An antibody against the PRC barrel of RimM, substitution by substitution

The target is the PRC barrel domain of RimM, a ribosome maturation factor from Carboxydothermus hydrogenoformans.

Target sequence: ENEFYLFQLKGLTVYDLNYQKIGVVRTVLKNPANDLLVIDTIHDKELLLPFIKVFVKEVNLPEGFIKVELLPGM

The binder is an antibody Fv that starts as: VH: QVQLQESGPGLVKPSETLSVTCTVSGGSSSRTIEQWGWIRQPPGKGLEWIGSIFNYGIPNYNPSLKSRVTISVDTSKNQFSLKLSSVTAADTAVYYCARITLVIDYEEDATATEITDHWGQGTLVTVSS VL: DIQMTQSPSTLSASVGDSVTITCRASQSIDSYLAWYQQKPGKAPKLLIYKASTLQSGVPSRFSGSGSGTEFTLTISSLQPDDFATYYCQQNYDGTYTFGQGTKLEIK

Predicted structure:
């Protein structure tokens, strides 16, 4: 199973596909349809990102990061 | 303020495909995750959710209609569309497009819920010979 | 598939009355329920979400309660403007099922 407890995702560093830092997961919002990552970005903005395979490409708990692919303009 | 406007054929023959387009105006941001829905209402009857689509292209359909429904988004035109195949008289209805918006509930374990907070005016589509 | 059943189908009341409309889900939907008002010839308007939270701009005479499988919409001190049809909707599992509606007629 590729299930993650939501508390495990807090504090992970968020990278794009080229390992450029996007930000850090501040918390996770529970939503029956899709849970949402709340990311504090490196530009001091808040990004809400659905925790789904469209966006989340890798979760690496041992190394403390999550790799994502954002839509243009996100 | 977001605004939604349906456009469609008015009349569709049985067994053909019903097609309605929703044009979105009023400043939605591509940086925001958006979900767009289709709801219909036969004259004098209740509301029926048809399906929805996220701006990133993933649809979610009413299981009872799923085999006949396609919803698509065209971000370059600020439009999303409904196609319903093999129509019968039972598909005669006012068709609404709508925005589905995420609201954060601070009263509990930081949760989010979805609401349908903006609706188009609706367009009647009649299925008749 | 989650089915939503409203009762009554039609309700008659006088200005100043208080009325209650009931919505039942075929399985637990926690508190993921919304209420809508629809006037003739108009699109529905959101009144209440998450069972009991009042949407901005909606008069406080509207209130919602319930969780699990049974929910109520209460309208206190009915006004002429409250003549409409009311719908519940679950938003628990992404399928957004509506109840069949309750028509409120003002005597």
């Amino acid at each position: 199973e590729n299930e993650f407890y939501l508390f495990q995702l807090k504090g992970l560093t968020v990278y794009d596909l080229n390992y450029q830092k996007i930000g850090v997961v501040r918390t996770v919002l529970k939503n029956p349809a899709n849970d949402l990552l709340v990311i504090d970005t490196i530009h001091d903005k808040e990004l809400l990102l659905p925790f789904i395979k469209v966006f989340v490409k890798e979760v690496n708990l041992p190394e403390g990061f999550i790799k994502v692919e954002l839509l243009p303009g996100m | 303020q977001v605004q939604l406007q349906e456009s469609g054929p008015g009349l569709v023959k049985p067994s053909e495909t019903l097609s309605v387009t929703c044009t979105v105006s009023g400043g939605s941001s591509s940086r925001t995750i958006e979900q767009w829905g289709w709801i219909r209402q036969p004259p004098g009857k209740g509301l029926e959710w048809i399906g929805s689509i996220f701006n990133y292209g993933i649809p979610n359909y009413n299981p009872s209609l799923k085999s006949r429904v396609t919803i698509s988004v065209d971000t370059s035109k600020n439009q999303f569309s409904l196609k319903l195949s093999s129509v019968t008289a039972a598909d005669t209805a006012v068709y609404y497009c709508a925005r589905i918006t995420l609201v954060i509930d601070y009263e509990e374990d930081a949760t989010a819920t979805e609401i349908t907070d903006h609706w188009g005016q609706g367009t009647l589509v009649t299925v008749s010979s | 598939d989650i089915q939503m059943t409203q009762s009554p189908s039609t309700l008659s009341a006088s200005v100043g009355d208080s009325v209650t409309i009931t919505c039942r889900a075929s399985q637990s939907i926690d508190s993921y329920l919304a209420w809508y008002q629809q006037k003739p010839g108009k699109a529905p308007k959101l009144l209440i979400y998450k069972a009991s939270t009042l949407q901005s701009g909606v008069p406080s005479r509207f209130s919602g309660s319930g969780s699990g499988t049974e929910f109520t919409l209460t309208i206190s001190s009915l006004q002429p403007d409250d003549f409409a049809t009311y719908y519940c909707q679950q938003n628990y599992d992404g399928t957004y099922t509506f109840g069949q509606g309750t028509k409120l007629e003002i005597k």

The site combines strand residues, including L29, K30, L36 and E46 through P50, with loop residues such as N31 through N34, V54 and F55. Heavy and light chain residues carry the prefixes H: and L:, target residues have none, and numbering runs sequentially along each chain rather than following an antibody scheme.

At the start, CDR-H3 pairs its backbone with that of K30 through H:A110 and H:A112, while H:L102 and H:I104 meet nearby leucines. H:I33 in CDR-H1, and H:Y56 and H:I58 in CDR-H2, cover hydrophobic surface around P50, V54 and F55, and L:Y32 rests against P32.

All structures and binding outcomes here are computed, and none has been checked by experiment. Each trial is compared with the parent, the best design up to that point.

Trial 1, H:T111->F + L:Y92->V, leaves predicted affinity about the same. In CDR-H3, the threonine only grazes K30, whereas phenylalanine lies against it, as a ring can against a lysine's hydrocarbon stem. In CDR-L3, valine brushes P32 as lightly as tyrosine does. H:A112 also gains a backbone hydrogen bond to N31, but the extra contact brings no clear benefit and the parent stays.

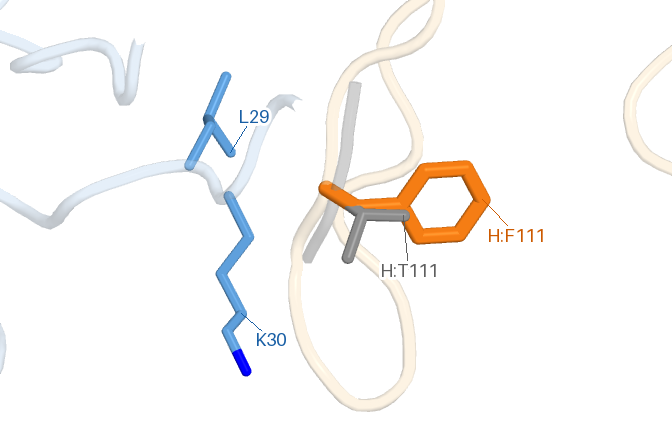
H:T111->F beside L29 and K30, with the old side chain in gray, the new one in orange and target residues in blue. Only one of the repeated predictions is pictured each time, with dashes for its possible hydrogen bonds; only those that persist from model to model count as bonds in the text.

Trial 2, H:R31->K + H:A112->S, scores level with the parent. The CDR-H1 arginine touches G73, while lysine makes only glancing contact with E46. Serine keeps the alanine's contacts with L29 and K30 and adds hydrogen bonding to N31, a natural partner for a hydroxyl. Either both changes matter little or they offset each other.

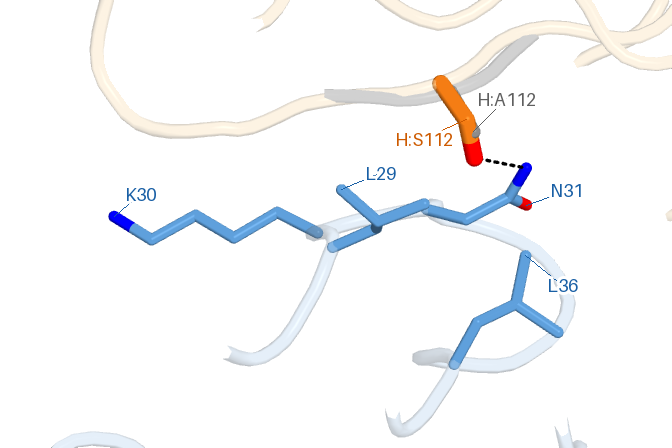
H:A112->S with L29, K30, N31 and L36.

In trial 3, H:A110->P makes no real difference to the modelled interaction. Both residues form the backbone hydrogen bond with K30. Proline has no amide hydrogen to donate, so this position presumably takes part through its carbonyl. The starting design remains the parent.

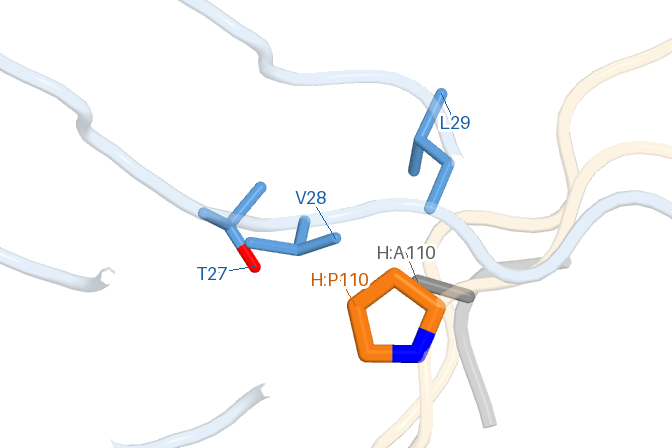
H:A110->P near T27, V28 and L29.

Trial 4, H:A112->V + L:Y92->L, is predicted to weaken binding. In the parent, the alanine sits against L29 and pairs with K30, and the tyrosine skims P32. The variant cannot be placed reliably on the target, so its contacts are unknown. A branched valine might crowd the backbone pairing, but either substitution could be responsible.

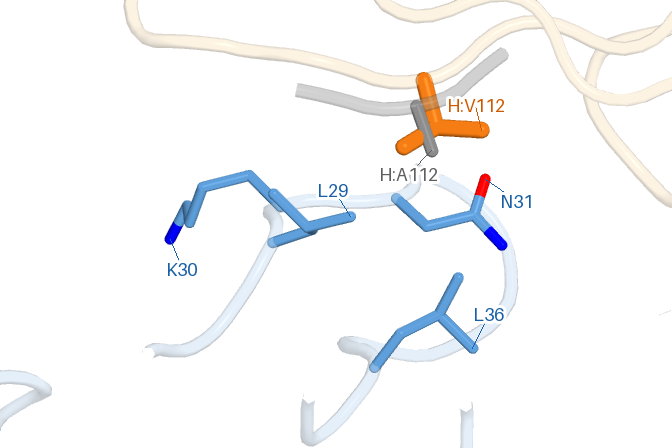
H:A112->V with L29, K30, N31 and L36.

With H:F54->L in trial 5, predicted affinity decreases. This CDR-H2 phenylalanine has only a faint contact with N34, and the leucine variant yields no dependable binding geometry. So small a contact hardly explains the loss, and the ring may instead help shape the antibody's own loops.

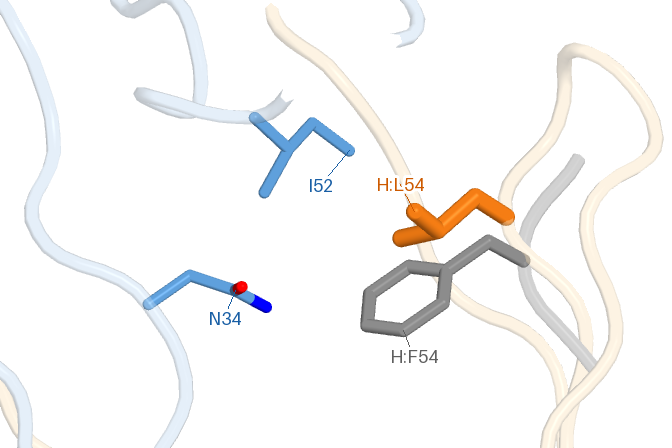
H:F54->L near N34 and I52.

Trial 6, H:L102->R, is expected to reduce affinity. The CDR-H3 leucine lies against L36, and with arginine the complex becomes too uncertain to read. A plausible cause is the cost of bringing a charge onto a hydrophobic surface.

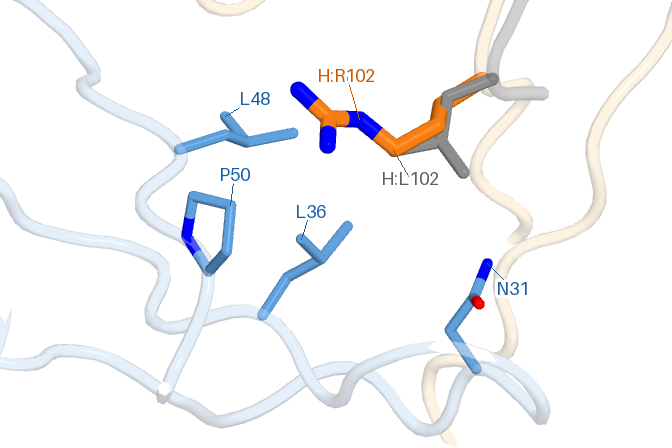
H:L102->R with N31, L36, L48 and P50.

In trial 7, H:A112->Y, the modelled interaction gets much stronger. Alanine offers only contact with L29 and the backbone bond to K30. Tyrosine keeps both and spreads across K30, N31, N34 and L36, adding a hydrogen bond from its backbone to N31 and another from its side chain to the N34 backbone. H:I33 now reaches L36 too. The ring appears to cover the leucines while delivering its hydroxyl to the polar loop beyond. This design becomes the parent.

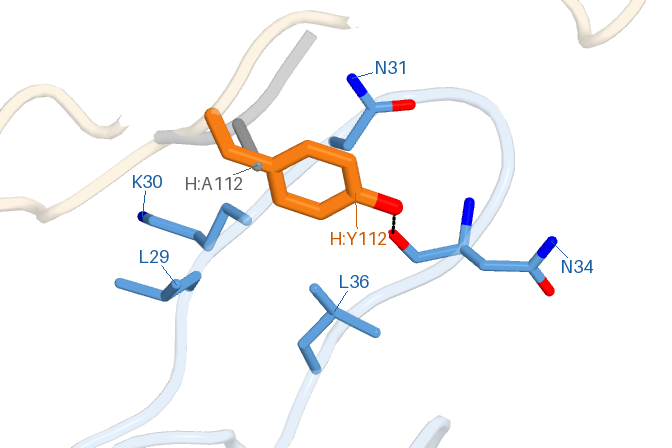
H:A112->Y among L29, K30, N31, N34 and L36.

Trial 8, H:L102->Y + H:Y112->E, scores far below the new parent. Tyrosine at H:102 contacts L36 more fully than the leucine, which in this parent only skims L36 and L48. Glutamate, however, holds none of the contacts of H:Y112, and the antibody settles differently. H:D109 now bonds to T27 and takes over backbone pairing with K30 from H:A110, while CDR-H2 lets go of V54 and L71. Losing H:Y112 is the likelier cause, though this pair cannot establish that.

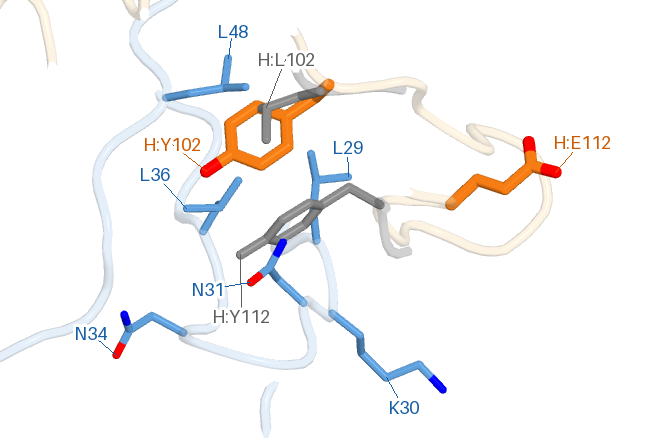
H:L102->Y + H:Y112->E with L29, K30, N31, N34, L36 and L48.

Trial 9, H:Y112->L, is predicted to weaken binding sharply. The tyrosine's network from L29 to L36 gives way to a complex with no trustworthy arrangement. Leucine is hydrophobic but lacks the flat ring, the reach and the hydroxyl, which suggests that greasiness alone is not enough here.

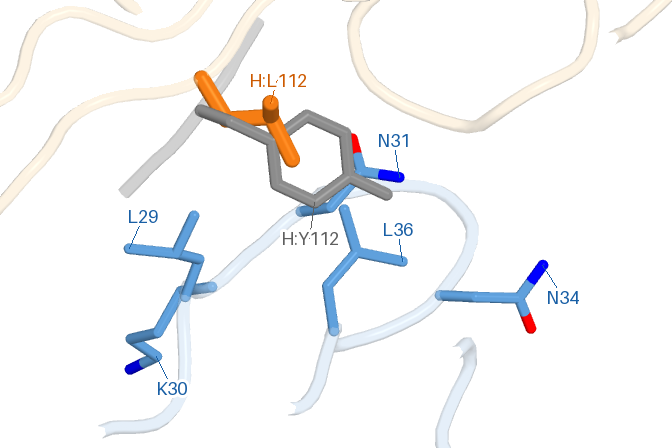
H:Y112->L with L29, K30, N31, N34 and L36.

For trial 10, H:Y106->E + H:Y112->S, predicted affinity decreases steeply. H:Y106 in CDR-H3 lightly touches R26, L29 and E46, and its replacement forms a salt bridge with R26 but sits near the like charge of E46. Serine retains hydrogen bonds to K30 and N31 while giving up the ring's packing and the bond to N34, and H:I33 loses L36. The new polar contacts apparently cannot make up for this, though the two substitutions' shares are unknown.

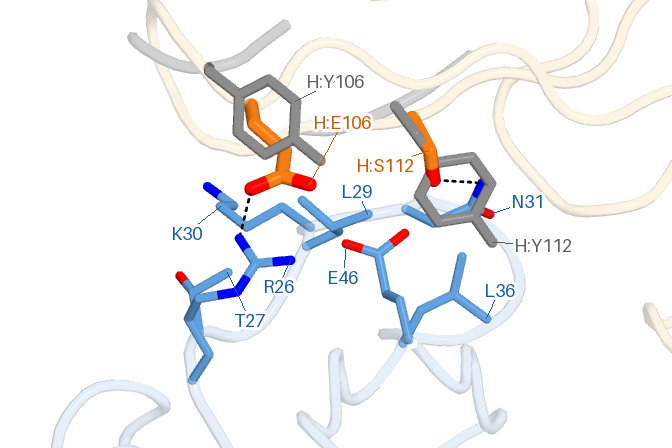
H:Y106->E + H:Y112->S with R26, L29, K30, N31, L36 and E46.

Trial 11, H:A110->P + H:T111->S, is expected to enhance affinity. Proline keeps the backbone bond to K30, and serine lies against K30 just as threonine does, so these contacts do not explain the gain. Proline may stiffen the loop in its bound shape, but it was neutral alone on the starting design, and serine is not tested alone. Both substitutions carry forward into the new parent.

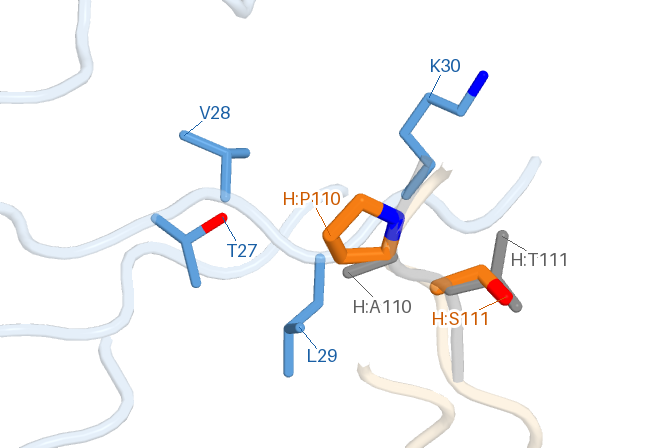
H:A110->P + H:T111->S alongside T27, V28, L29 and K30.

Trial 12, H:Y112->E, scores far below this parent. With the tyrosine's packing and hydrogen bonds replaced by a short acidic side chain, no reliable complex emerges. Glutamate alone is therefore enough for a large predicted loss, probably because a carboxylate is a poor cover for L29 and L36, even with K30 nearby.

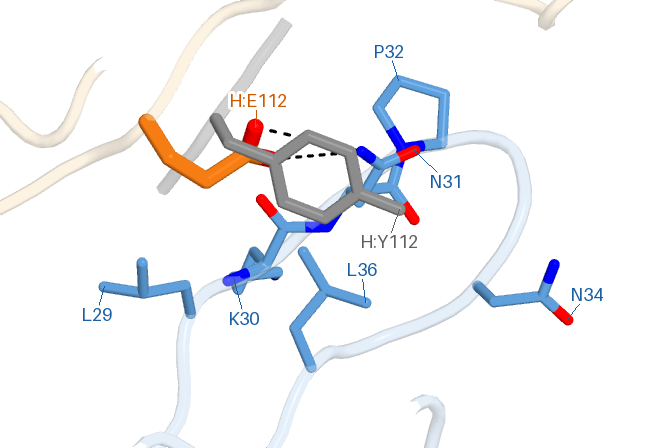
H:Y112->E with L29, K30, N31, P32, N34 and L36.

In trial 13, H:I33->Y leaves the modelled interaction essentially unchanged. The CDR-H1 isoleucine touches L36, L48 and P50, and tyrosine keeps only the leucines. H:R31 also loses L48, and H:Y106 loses L29 and its hydrogen bond to E46. This hydrophobic patch seems to accept a ring without rewarding it, so isoleucine stays.

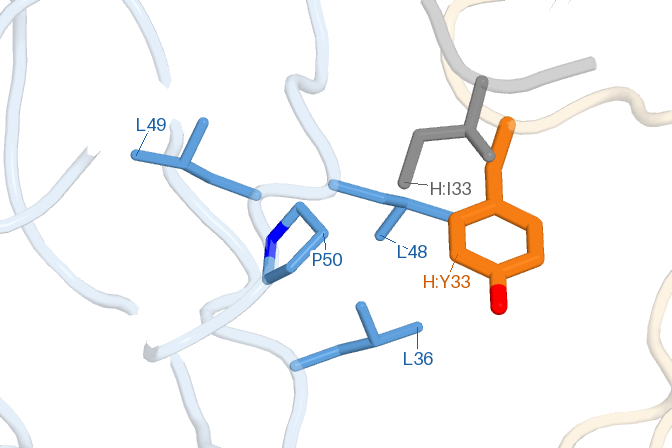
H:I33->Y facing L36, L48, L49 and P50.

Trial 14, H:T32->Q + H:I58->L, scores about the same as the parent. In CDR-H1, glutamine keeps the threonine's contact with L47 but not its hydrogen bond to the L48 backbone. In CDR-H2, a contact with V54 becomes a slight touch on I52. The link from H:R31 to L48 and the bond from H:Y106 to E46 also go, suggesting that these contacts contribute little.

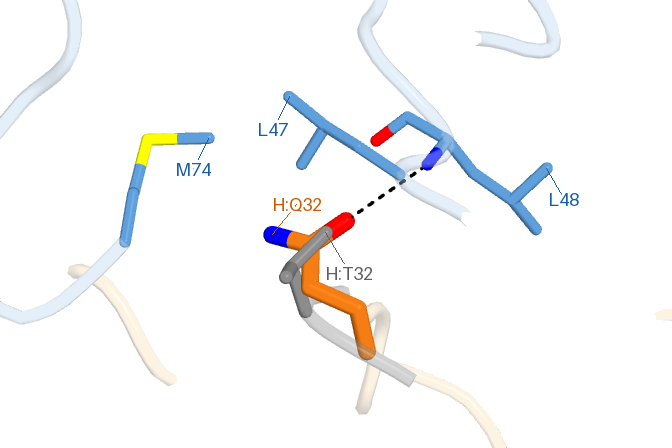
H:T32->Q near L47, L48 and M74.

With H:S111->G + H:Y112->P in trial 15, the modelled interaction gets much weaker. Glycine loses the serine's hold on K30. Proline still touches L29, N31 and L36 but makes none of the tyrosine's hydrogen bonds, consistent with its lack of both an amide hydrogen and a hydroxyl. The H:P110 backbone bond and the H:D109 salt bridge to K30 vanish too. The loop seems to peel away from K30, though neither substitution can be singled out.

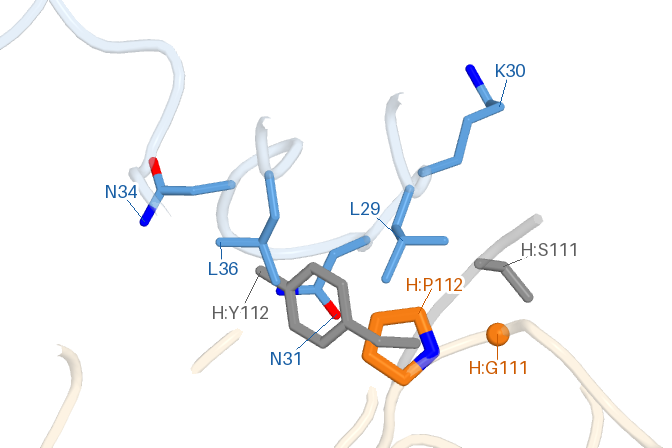
H:S111->G + H:Y112->P with L29, K30, N31, N34 and L36.

Trial 16, H:N55->Y, has no clear effect on predicted affinity. Neither side chain at this CDR-H2 position engages the target consistently, so the ring presumably has nothing to cover. H:T32 loses L47 and H:Y106 loses its bond to E46, at no evident cost.

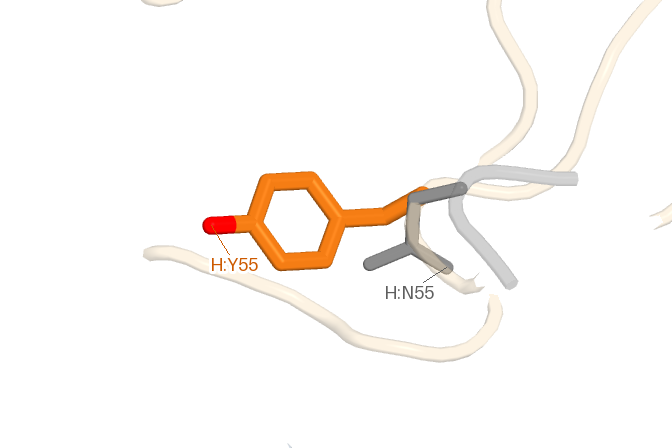
H:N55->Y, with no target residue close enough to be drawn.

Trial 17, H:T32->Q on its own, again scores alongside the parent. Glutamine stays against L47 without the threonine's bond to the L48 backbone, and H:R31 slips off L48. That hydrogen bond looks dispensable, and comparison with trial 14 suggests that H:I58->L is roughly neutral too.

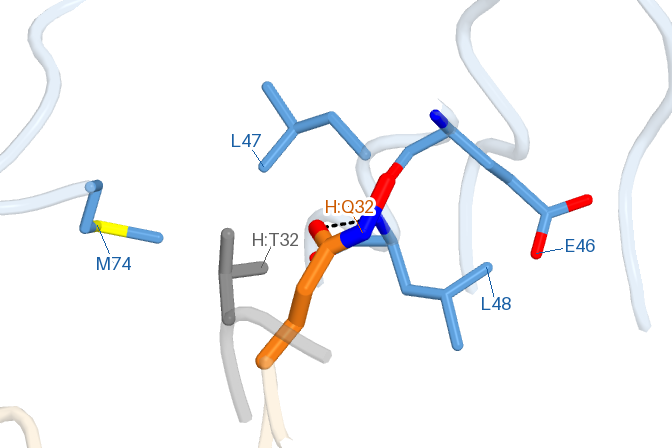
H:T32->Q with E46, L47, L48 and M74.

In trial 18, H:I33->W + L:D93->L, predicted affinity holds steady. Tryptophan keeps L48 but loses L36 and P50, while H:R31 and H:T32 lose their packing against L48 and L47. In CDR-L3, an aspartate that grazes A33 becomes a leucine resting on P32. That hydrophobic contact may offset the losses, but neither substitution is kept.

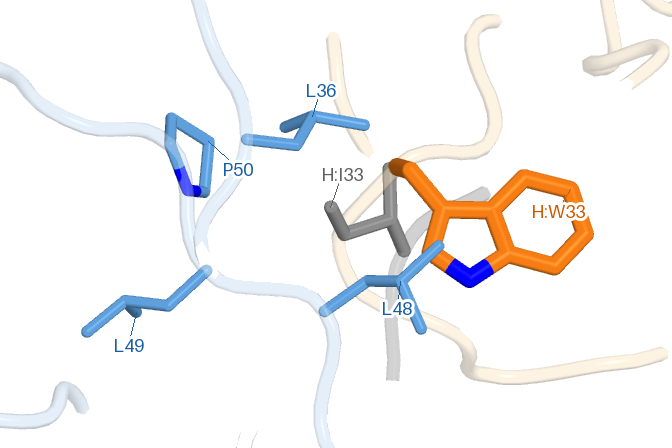
H:I33->W facing L36, L48, L49 and P50.

The best design is the one from trial 11, carrying H:A110->P + H:T111->S + H:A112->Y. It scores far above the start, and its interface is predicted with confidence.

Final sequence: VH: QVQLQESGPGLVKPSETLSVTCTVSGGSSSRTIEQWGWIRQPPGKGLEWIGSIFNYGIPNYNPSLKSRVTISVDTSKNQFSLKLSSVTAADTAVYYCARITLVIDYEEDPSYTEITDHWGQGTLVTVSS VL: DIQMTQSPSTLSASVGDSVTITCRASQSIDSYLAWYQQKPGKAPKLLIYKASTLQSGVPSRFSGSGSGTEFTLTISSLQPDDFATYYCQQNYDGTYTFGQGTKLEIK

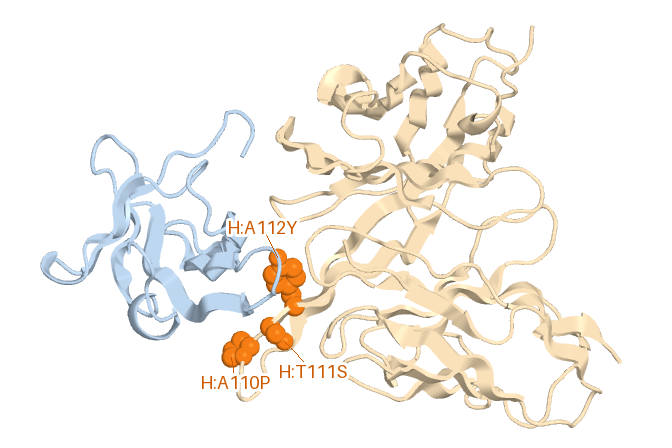
The whole final complex, with the target in pale blue, the binder in pale orange and the side chains that differ from the start as orange spheres.

Above all, the predictions favor a CDR-H3 that pairs with the backbone of K30 and places tyrosine at H:112, where it covers L29 and L36 and hydrogen bonds to the N34 backbone. Proline at H:110 and serine at H:111 are favored as a pair, with the acidic H:D109 beside them meeting the charge of K30. Around this core, hydrophobic side chains at H:33, H:56, H:58 and H:104 meet the target's nonpolar surface, and light chain tyrosines rest on P32. Larger rings at H:33 or H:55, or glutamine at H:32, bring no predicted gain.

The predictions argue against leucine or glutamate at H:112, and every combination that removes the tyrosine also scores far lower. They likewise disfavor arginine at H:102, next to L36, and leucine in place of H:F54, even though that ring has little contact with the target.